Side-chain swaps in an antibody against a UPF0033 protein

The target is a UPF0033 domain-containing protein from Streptomycetaceae: MTAAGEADITVDGTGLLCVTLLLGLRAAIEDAAPGTHVHVMATDPAAPLDLPAWCHMTGHHYLGPVPNTAEPPVYALRLTTDARPTHPDAPWHTTEPSAGRREFT

The starting antibody Fv, numbered sequentially along each chain, is: VH: EVQLVQSGAEVKKPGSSVKVSCKASGGSFKIFFFSWVRQAPGQGLEWMGAISPIVGKANYAQKFQGRVTITADESTSTAYMELSSLRSEDTAVYYCARALFFYSALDYWGQGTLVTVSS VL: NFMLTQPHSVSESPGKTVTISCTRSSGSIAKYYAQWYQQRPGSAPTTVIYESSKRASGVPDRFSGSIDSSSNSASLTISGLKTEDEADYYCQSVDRSRLARVFGGGTKLTVL

Computed backbone of the complex, before any changes:
Amino acid sequence: MTAAGEADITVDGTGLLCVTLLLGLRAAIEDAAPGTHVHVMATDPAAPLDLPAWCHMTGHHYLGPVPNTAEPPVYALRLTTDARPTHPDAPWHTTEPSAGRREFT
Amino acid sequence: EVQLVQSGAEVKKPGSSVKVSCKASGGSFKIFFFSWVRQAPGQGLEWMGAISPIVGKANYAQKFQGRVTITADESTSTAYMELSSLRSEDTAVYYCARALFFYSALDYWGQGTLVTVSS
Amino acid sequence: NFMLTQPHSVSESPGKTVTISCTRSSGSIAKYYAQWYQQRPGSAPTTVIYESSKRASGVPDRFSGSIDSSSNSASLTISGLKTEDEADYYCQSVDRSRLARVFGGGTKLTVL
């Protein structure tokens, strides 16, 4: 629990729609190393649905809601090696795939 | 080649239940929302609810709350919709459809399942 | 809780242009995406416009989508109409608070 409860980066997505929050998340982690723990503050009811999907699409590891956070809810993820790059202005789409992964672009 | 293949047509009596399946192939299963959308004869599209297999939670349109149950089985890549206490006005084609994100379009649709409720 | 209102039907001759409107009764349609689906008789719907203005794969460039914030509406515009465009068209938006999708009532396009 302790590793998931500590963050190297915190992204404030309070009051944002998930599509907008992902812009801030992508920018905040642009230069971060693999293994970095990220906490995302999010109030959009879609966040616990869209954040896991985004992590699976990019290859980052979704760790789930941080216990005892509700004002605002906080969600944890861990950056991975070989994560798929996304468009800077549309982080819910991966960049043009080199092979076979049309379902995300 | 993403495909959503639904179970076959059903004829049901009022007061009974129906469970329709939607098997996904050709893509990932667990990261997509699977919505159920129905269409009565000559009528428009009506969203009934959806499930996220990753989260394991379903949410429903208010109109169907209490009568509809949406589930997913990751091991078979299949989503299900069960509608209970059937009435004649539940006669419709029932579609499953998927989206990657809540804010995304429903990018693939099943072929539809006709459910006829008659006495 | 909102409605999406579309005209019941539109018709136009081949080669002409039609616009199908979709007006959201409350909450900003511009903040949330509007999607457009085409449904031919006897077939499942297919996506033609996603993220309000982007064409789905394989959709001809004569299909376009737009948002008008002042009228709180989305529009689907089909130029150079062909007989194959004859179909029902549905807009869709989201209700964030209920995590629900909401469809417009649909528009029957006749190409005469």
């Amino acid at each position: 629990m302790t590793a998931a409860g500590e963050a190297d980066i915190t992204v404030d997505g309070t009051g944002l729609l998930c599509v907008t929050l992902l812009l801030g998340l992508r920018a905040a982690i642009e230069d971060a190393a693999p293994g970095t723990h990220v906490h995302v503050m999010a109030t959009d009811p879609a966040a616990p649905l869209d954040l896991p999907a985004w992590c699976h699409m990019t290859g980052h590891h979704y760790l789930g809601p941080v216990p005892n956070t509700a004002e605002p809810p906080v969600y944890a993820l861990r950056l991975t090696t070989d994560a798929r790059p996304t468009h800077p202005d549309a982080p819910w789409h991966t960049t043009e795939p080199s092979a076979g992964r049309r379902e995300f672009t | 080649e993403v495909q959503l293949v639904q179970s076959g047509a059903e004829v049901k009596k009022p007061g009974s239940s129906v469970k329709v399946s939607c098997k996904a192939s050709g893509g990932s299963f667990k990261i997509f929302f699977f919505s159920w959308v129905r269409q009565a004869p000559g009528q428009g599209l009506e969203w009934m609810g959806a499930i996220s297999p990753i989260v394991g939670k379903a949410n429903y349109a208010q109109k169907f709350q209490g009568r509809v149950t949406i589930t997913a089985d990751e091991s078979t890549s299949t989503a299900y919709m069960e509608l209970s206490s059937l009435r004649s006005e539940d006669t419709a084609v029932y579609y499953c459809a998927r989206a990657l994100f809540f804010y995304s379009a429903l990018d693939y649709w099943g072929q539809g399942t006709l459910v006829t409720v008659s006495s | 809780n909102f409605m999406l209102t579309q005209p019941h039907s539109v018709s136009e001759s081949p080669g002409k242009t039609v616009t199908i409107s979709c007006t959201r009764s409350s909450g900003s349609i511009a903040k949330y995406y509007a999607q457009w689906y085409q449904q031919r008789p006897g077939s499942a719907p297919t996506t033609v416009i996603y993220e309000s203005s982007k064409r789905a794969s394989g959709v001809p460039d004569r299909f376009s989508g737009s948002i008008d914030s002042s009228s709180n509406s989305a529009s689907l515009t089909i130029s150079g109409l062909k007989t194959e465009d004859e179909a029902d068209y549905y807009c869709q938006s989201v209700d964030r608070s209920r995590l629900a999708r909401v469809f417009g009532g649909g528009t029957k396009l006749t190409v005469l």

All structures and binding outcomes here are computed predictions, with no experimental measurements behind them.

Heavy-chain Phe101 rests against target Asp50, Ala53, Trp54, Met57 and Trp92. Does F101K improve, impair or maintain binding? It likely impairs it severely. The design has no reliable docked position, perhaps because a long, charged side chain suits this mostly nonpolar patch poorly. The start remains the parent sequence, the best so far and the basis for the next design.

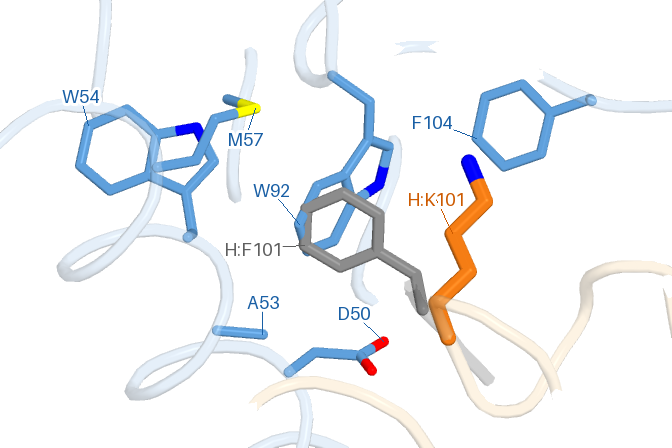
Heavy-chain F101K, with the old side chain gray, the new one orange, and target residues including Asp50, Trp54, Met57 and Trp92 blue. Throughout, dashed lines are the polar contacts of just the one model drawn; the discussion ignores those that don't recur across predictions.

Heavy-chain Tyr103 contacts target Leu17 and Val19 and hydrogen-bonds to Asp44, while heavy-chain Lys30 and light-chain Lys54 graze target His56 and His93, respectively. Could heavy-chain K30L and Y103Q with light-chain K54H cost the binder some grip? Yes, the predicted grip loosens. The binder shifts, Gln103 only brushes target Leu17 and Val19, and the other two new residues make no lasting contact. Losing the tyrosine is a plausible cause, though three swaps share the blame.

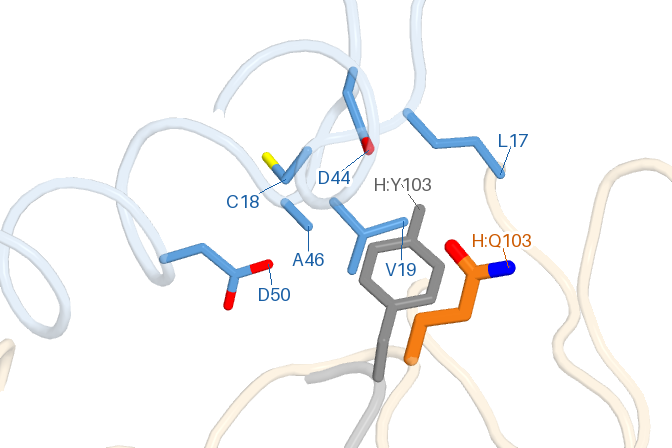
Heavy-chain Y103Q beside target Leu17, Val19 and Asp44.

Light-chain Leu99 lies against target Pro45, Ala46 and Leu49. Does L99H make the association less stable? Yes, it is predicted to be far less stable. No dependable binding arrangement emerges, suggesting that a rigid, polar ring fits this greasy surface badly.

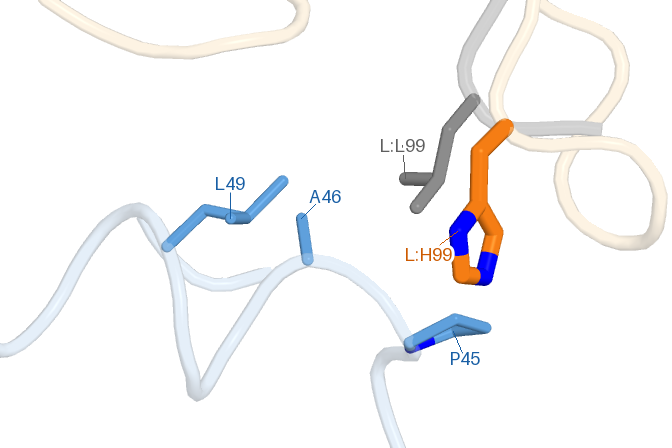
Light-chain L99H beside target Pro45, Ala46 and Leu49.

The next design replaces that same leucine through light-chain L99K, adding heavy-chain K30T near target His56 and heavy-chain R98Y at a position without stable target contact. Would it be preferred over the parent sequence? No, the parent is expected to bind better. Thr30 gains a hydrogen bond to target His56, but the binder shifts, and Lys99 keeps target Pro45 and Leu49 while losing Ala46. A charge on nonpolar ground may contribute.

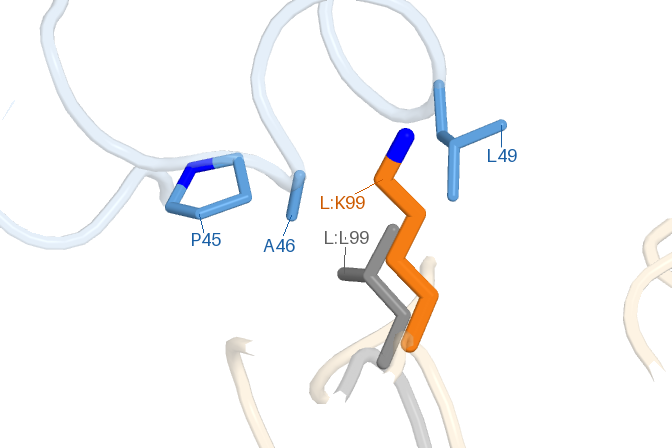
Light-chain L99K beside target Pro45, Ala46 and Leu49.

In the light chain, Tyr33 skims target Val19 and Trp92, Ala56 has no consistent partner, and Arg96 presses on target Leu17, Asp44 and Pro45. Tighter or looser binding after Y33F, A56P and R96T? Tighter, by prediction, and this design becomes the parent sequence. Phe33 settles onto target Val19 and Trp92, Pro56 reaches target Phe104, and Thr96 only grazes target Asp44 and Pro45. Better nonpolar packing may explain the gain, but no single swap can claim it.

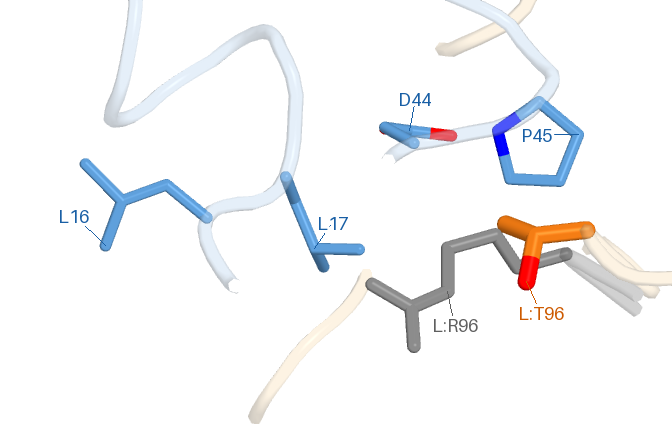
Light-chain R96T beside target Leu17, Asp44 and Pro45.

Heavy-chain Tyr103 now contacts target Cys18, Val19, Asp44 and Ala46, keeping its hydrogen bond to Asp44. Is Y103S likely to improve, impair or maintain binding? It likely impairs it. Serine makes no sustained contact, and heavy-chain Phe101 loses target Met57. A hydroxyl apparently achieves little here without the ring's reach and surface.

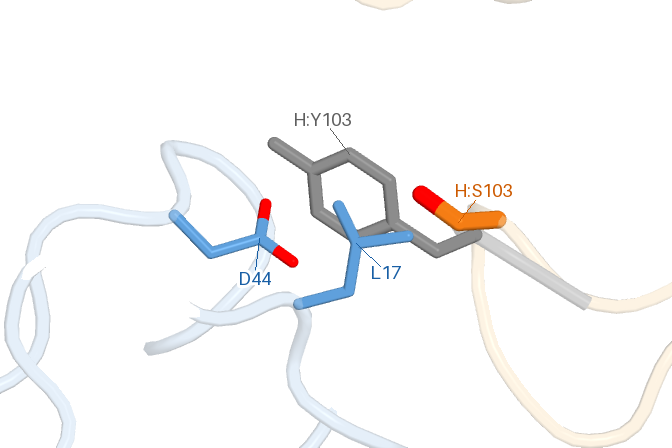
Heavy-chain Y103S near target Leu17 and Asp44, with the old binder laid onto the new pose.

Heavy-chain Asn59 just brushes target Leu49. Could N59L weaken the binder's grip? No, the modelled grip stays about as before, and the swap is not kept. Leu59 sits against target Leu49, but heavy-chain Ile54 loses target Pro52, so gain and loss may cancel.

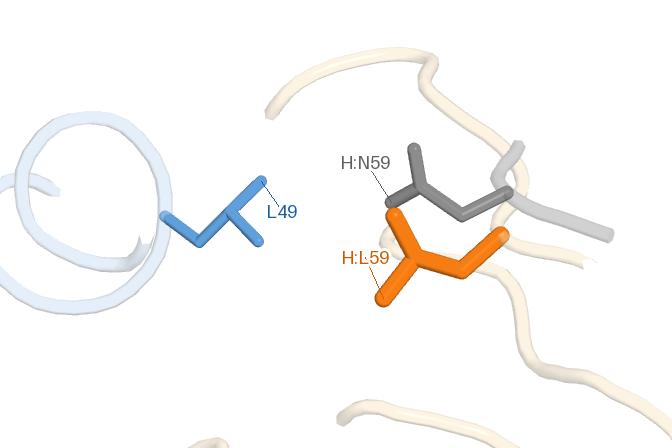
Heavy-chain N59L beside target Leu49.

Light-chain Tyr50, a framework residue, leans on target Phe104. Does Y50K destabilize the association? No, computed stability is about the same, and the parent sequence stands. Lys50 gives up that contact and only skims target His93, suggesting that the ring's packing adds little.

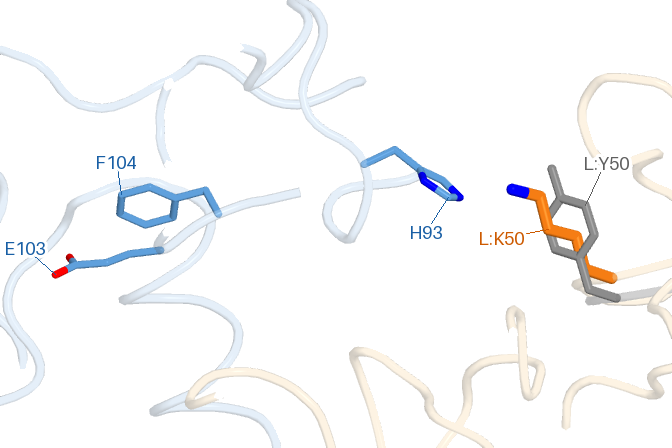
Light-chain Y50K near target His93, Glu103 and Phe104.

Heavy-chain Y103R replaces the tyrosine that covers target Cys18, Val19 and Ala46 and hydrogen-bonds to Asp44. Would this design engage the target better? No, the parent sequence is predicted to bind better. Arg103 forms a salt bridge with target Asp44 and contacts Leu17, but the charge pair seemingly cannot repay the lost aromatic packing.

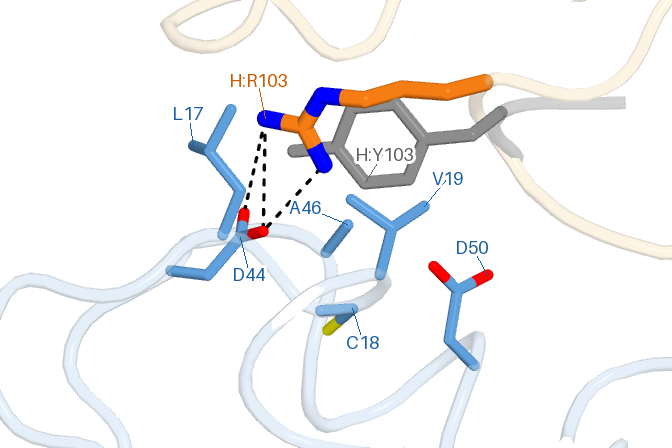
Heavy-chain Y103R beside target Leu17, Cys18, Val19 and Asp44.

Heavy-chain Ile54 touches target Pro52 and His56, light-chain Tyr50 meets target Phe104, and light-chain Glu51 hydrogen-bonds to target Trp92 and His93. Tighter or looser after heavy-chain I54H with light-chain Y50L and E51I? Looser, in the prediction. His54 keeps only target Pro52, Leu50 scarcely reaches target Phe104, and Ile51 touches target Trp92 without either hydrogen bond. The missing bonds or the more polar residue at 54 could be responsible.

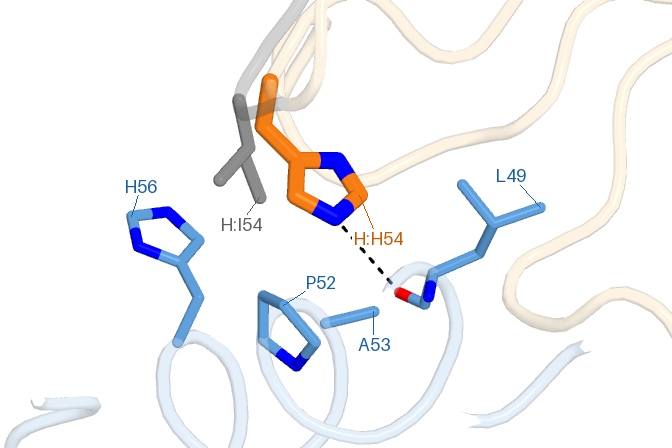
Heavy-chain I54H beside target Pro52, Ala53 and His56.

Light-chain Pro56 rests on target Phe104. Does reverting it with P56A improve, impair or maintain binding? It likely maintains it, and the parent sequence keeps its proline. Ala56 loses the contact at little apparent cost, which suggests that the earlier light-chain gain owes more to Y33F, R96T or both.

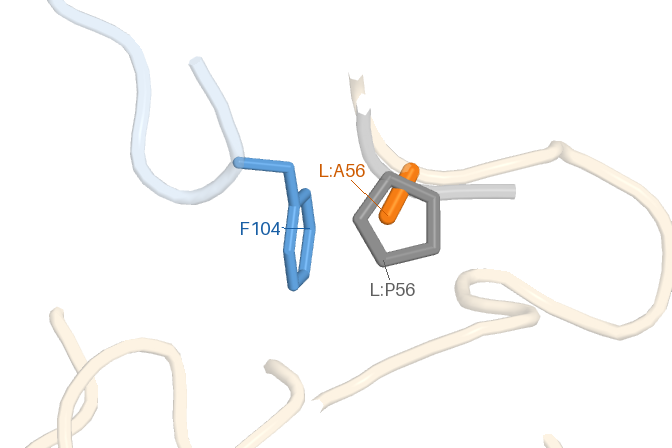
Light-chain P56A near target Phe104.

In the third heavy-chain binding loop, Phe102 touches target Ala46 and makes a backbone hydrogen bond to target Asp50, Tyr103 holds the patch around target Asp44, and Asp107 meets target Arg102, Phe104 and Thr105. Could F102V, Y103K and D107E cost some grip? Yes, the predicted grip loosens greatly. Val102 preserves the backbone bond, but Lys103 retains only target Val19, and Glu107 loses its partners. The losses at 103 and 107 are the likelier causes, though this design cannot separate them.

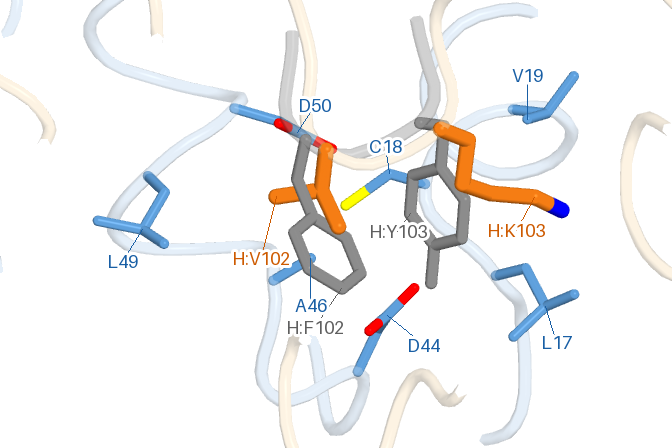
Heavy-chain Y103K and F102V beside target Val19, Asp44, Ala46, Leu49 and Asp50.

Heavy-chain Tyr108 lies against target Arg102 and hydrogen-bonds to it. Does Y108F make the complex less stable? No, predicted stability hardly changes, and the parent sequence stays. Phe108 keeps the packing without the bond, so the hydroxyl appears dispensable.

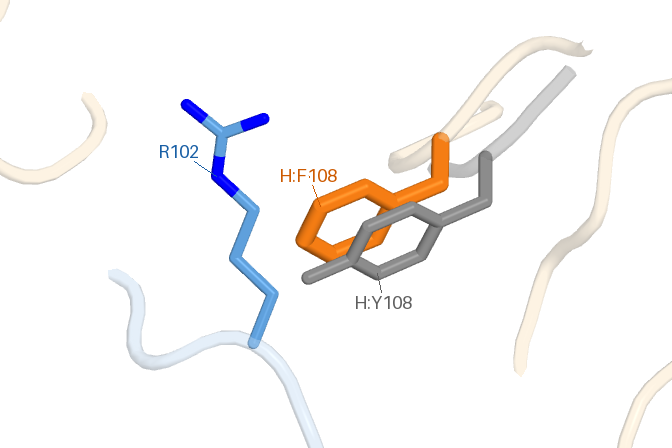
Heavy-chain Y108F beside target Arg102.

Heavy-chain Ile54 sits on a target helix at Pro52 and His56. Would I54L be preferred over the parent sequence? Yes, it is expected to bind better, and it is carried forward. Leu54 contacts only target Pro52, so the contacts do not explain the gain. Leucine's different branching may simply fit more comfortably.

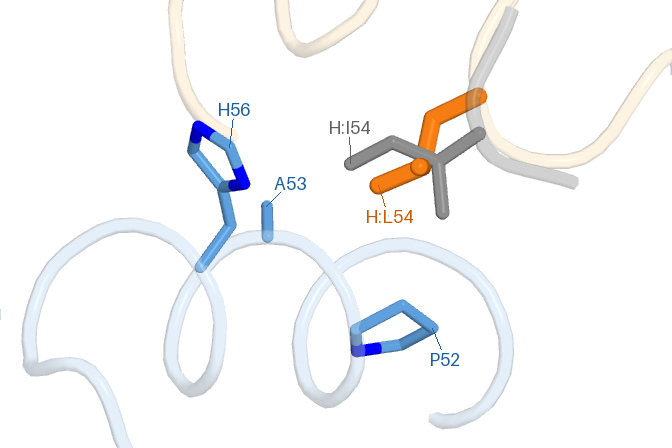
Heavy-chain I54L beside target Pro52, Ala53 and His56.

Heavy-chain Phe101 still meets target Asp50, Ala53, Trp54, Met57 and Trp92. Tighter or looser binding after F101G? Tighter, as modelled, and the swap joins the parent sequence. Glycine merely grazes target Asp50 and Trp92, but heavy-chain Lys30, Leu54 and Val55 gain contacts with target His56, Ala53 and Pro52, respectively. Some light-chain contacts with target Trp92 disappear, and heavy-chain Tyr103 loses target Ala46. Removing the ring may let neighboring loops settle onto the helix, without the bulk and charge that lysine brings.

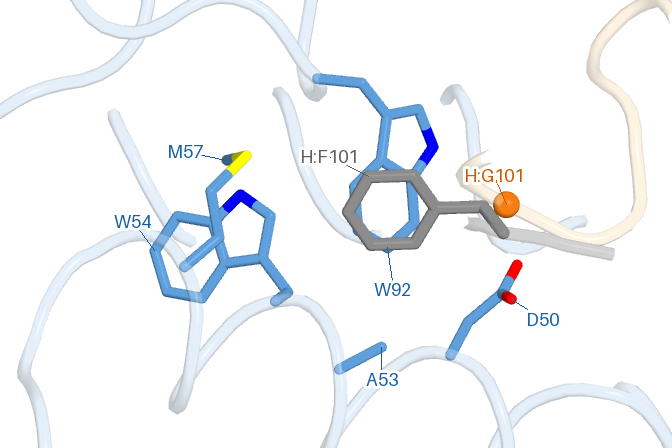
Heavy-chain F101G beside target Asp50, Ala53, Trp54, Met57 and Trp92.

Heavy-chain Ile31 touches target His56, heavy-chain Phe33 touches target Leu49, and light-chain Leu99 covers target Pro45, Ala46 and Leu49. Do heavy-chain I31V and F33Y with light-chain L99S improve, impair or maintain binding? They likely maintain it, and none is kept. Tyr33 adds hydrogen bonds to target Asp50 and the Leu49 backbone, and Val31 also reaches target Ala53 and Phe104, while Ser99 falls out of contact. The heavy-chain gains may offset the lost leucine.

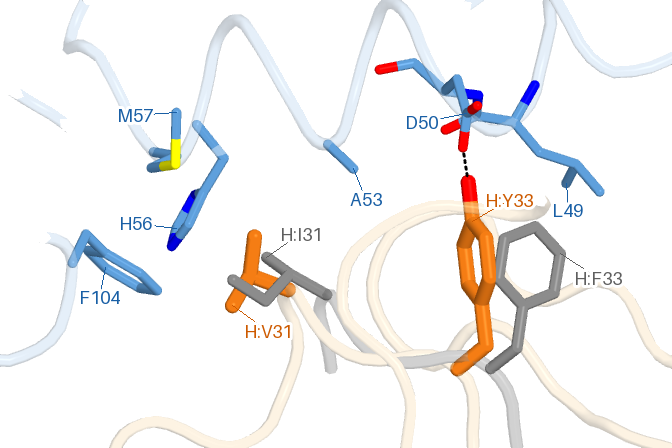
Heavy-chain I31V and F33Y beside target Leu49, Asp50, Ala53, His56 and Phe104.

The best design carries heavy-chain I54L and F101G with light-chain Y33F, A56P and R96T, and is predicted to bind far better than the start: VH: EVQLVQSGAEVKKPGSSVKVSCKASGGSFKIFFFSWVRQAPGQGLEWMGAISPLVGKANYAQKFQGRVTITADESTSTAYMELSSLRSEDTAVYYCARALGFYSALDYWGQGTLVTVSS VL: NFMLTQPHSVSESPGKTVTISCTRSSGSIAKYFAQWYQQRPGSAPTTVIYESSKRPSGVPDRFSGSIDSSSNSASLTISGLKTEDEADYYCQSVDTSRLARVFGGGTKLTVL

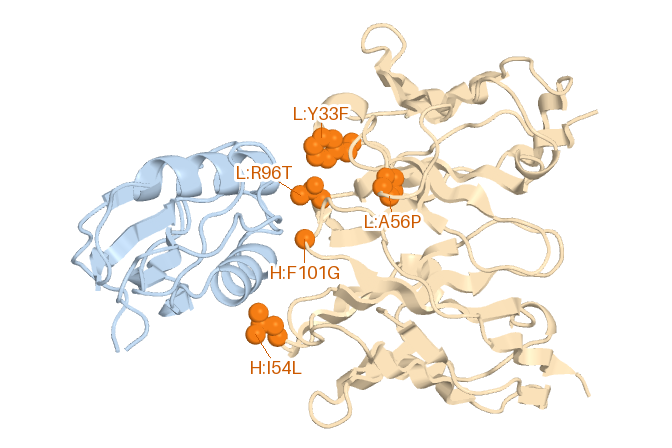
The final complex, with the target pale blue, the binder pale orange, and side chains that differ from the start as orange spheres.

The predictions favor a mostly nonpolar interface with a few well-placed hydrogen bonds. Heavy-chain Tyr103 spans target Leu17, Cys18 and Val19 and bonds to Asp44, and every design replacing it fares worse, even with a salt bridge. Light-chain Tyr32 and Phe33 add rings to the same patch. Light-chain Leu99 and heavy-chain Phe33, Val55 and Phe102 together cover target Pro45, Ala46 and Leu49, with Phe102 also making a backbone hydrogen bond to target Asp50.

Along the target helix around Pro52 and Ala53, the predictions favor leucine at heavy-chain 54 and glycine at heavy-chain 101, so a residue with many contacts is not always worth keeping. Light-chain 50 and 56 and heavy-chain 59 and 108 tolerate the single swaps tried. The changes to avoid, by these predictions, are lysine at heavy-chain 101, bulky polar or charged residues at light-chain 99, and loss of the tyrosine at heavy-chain 103.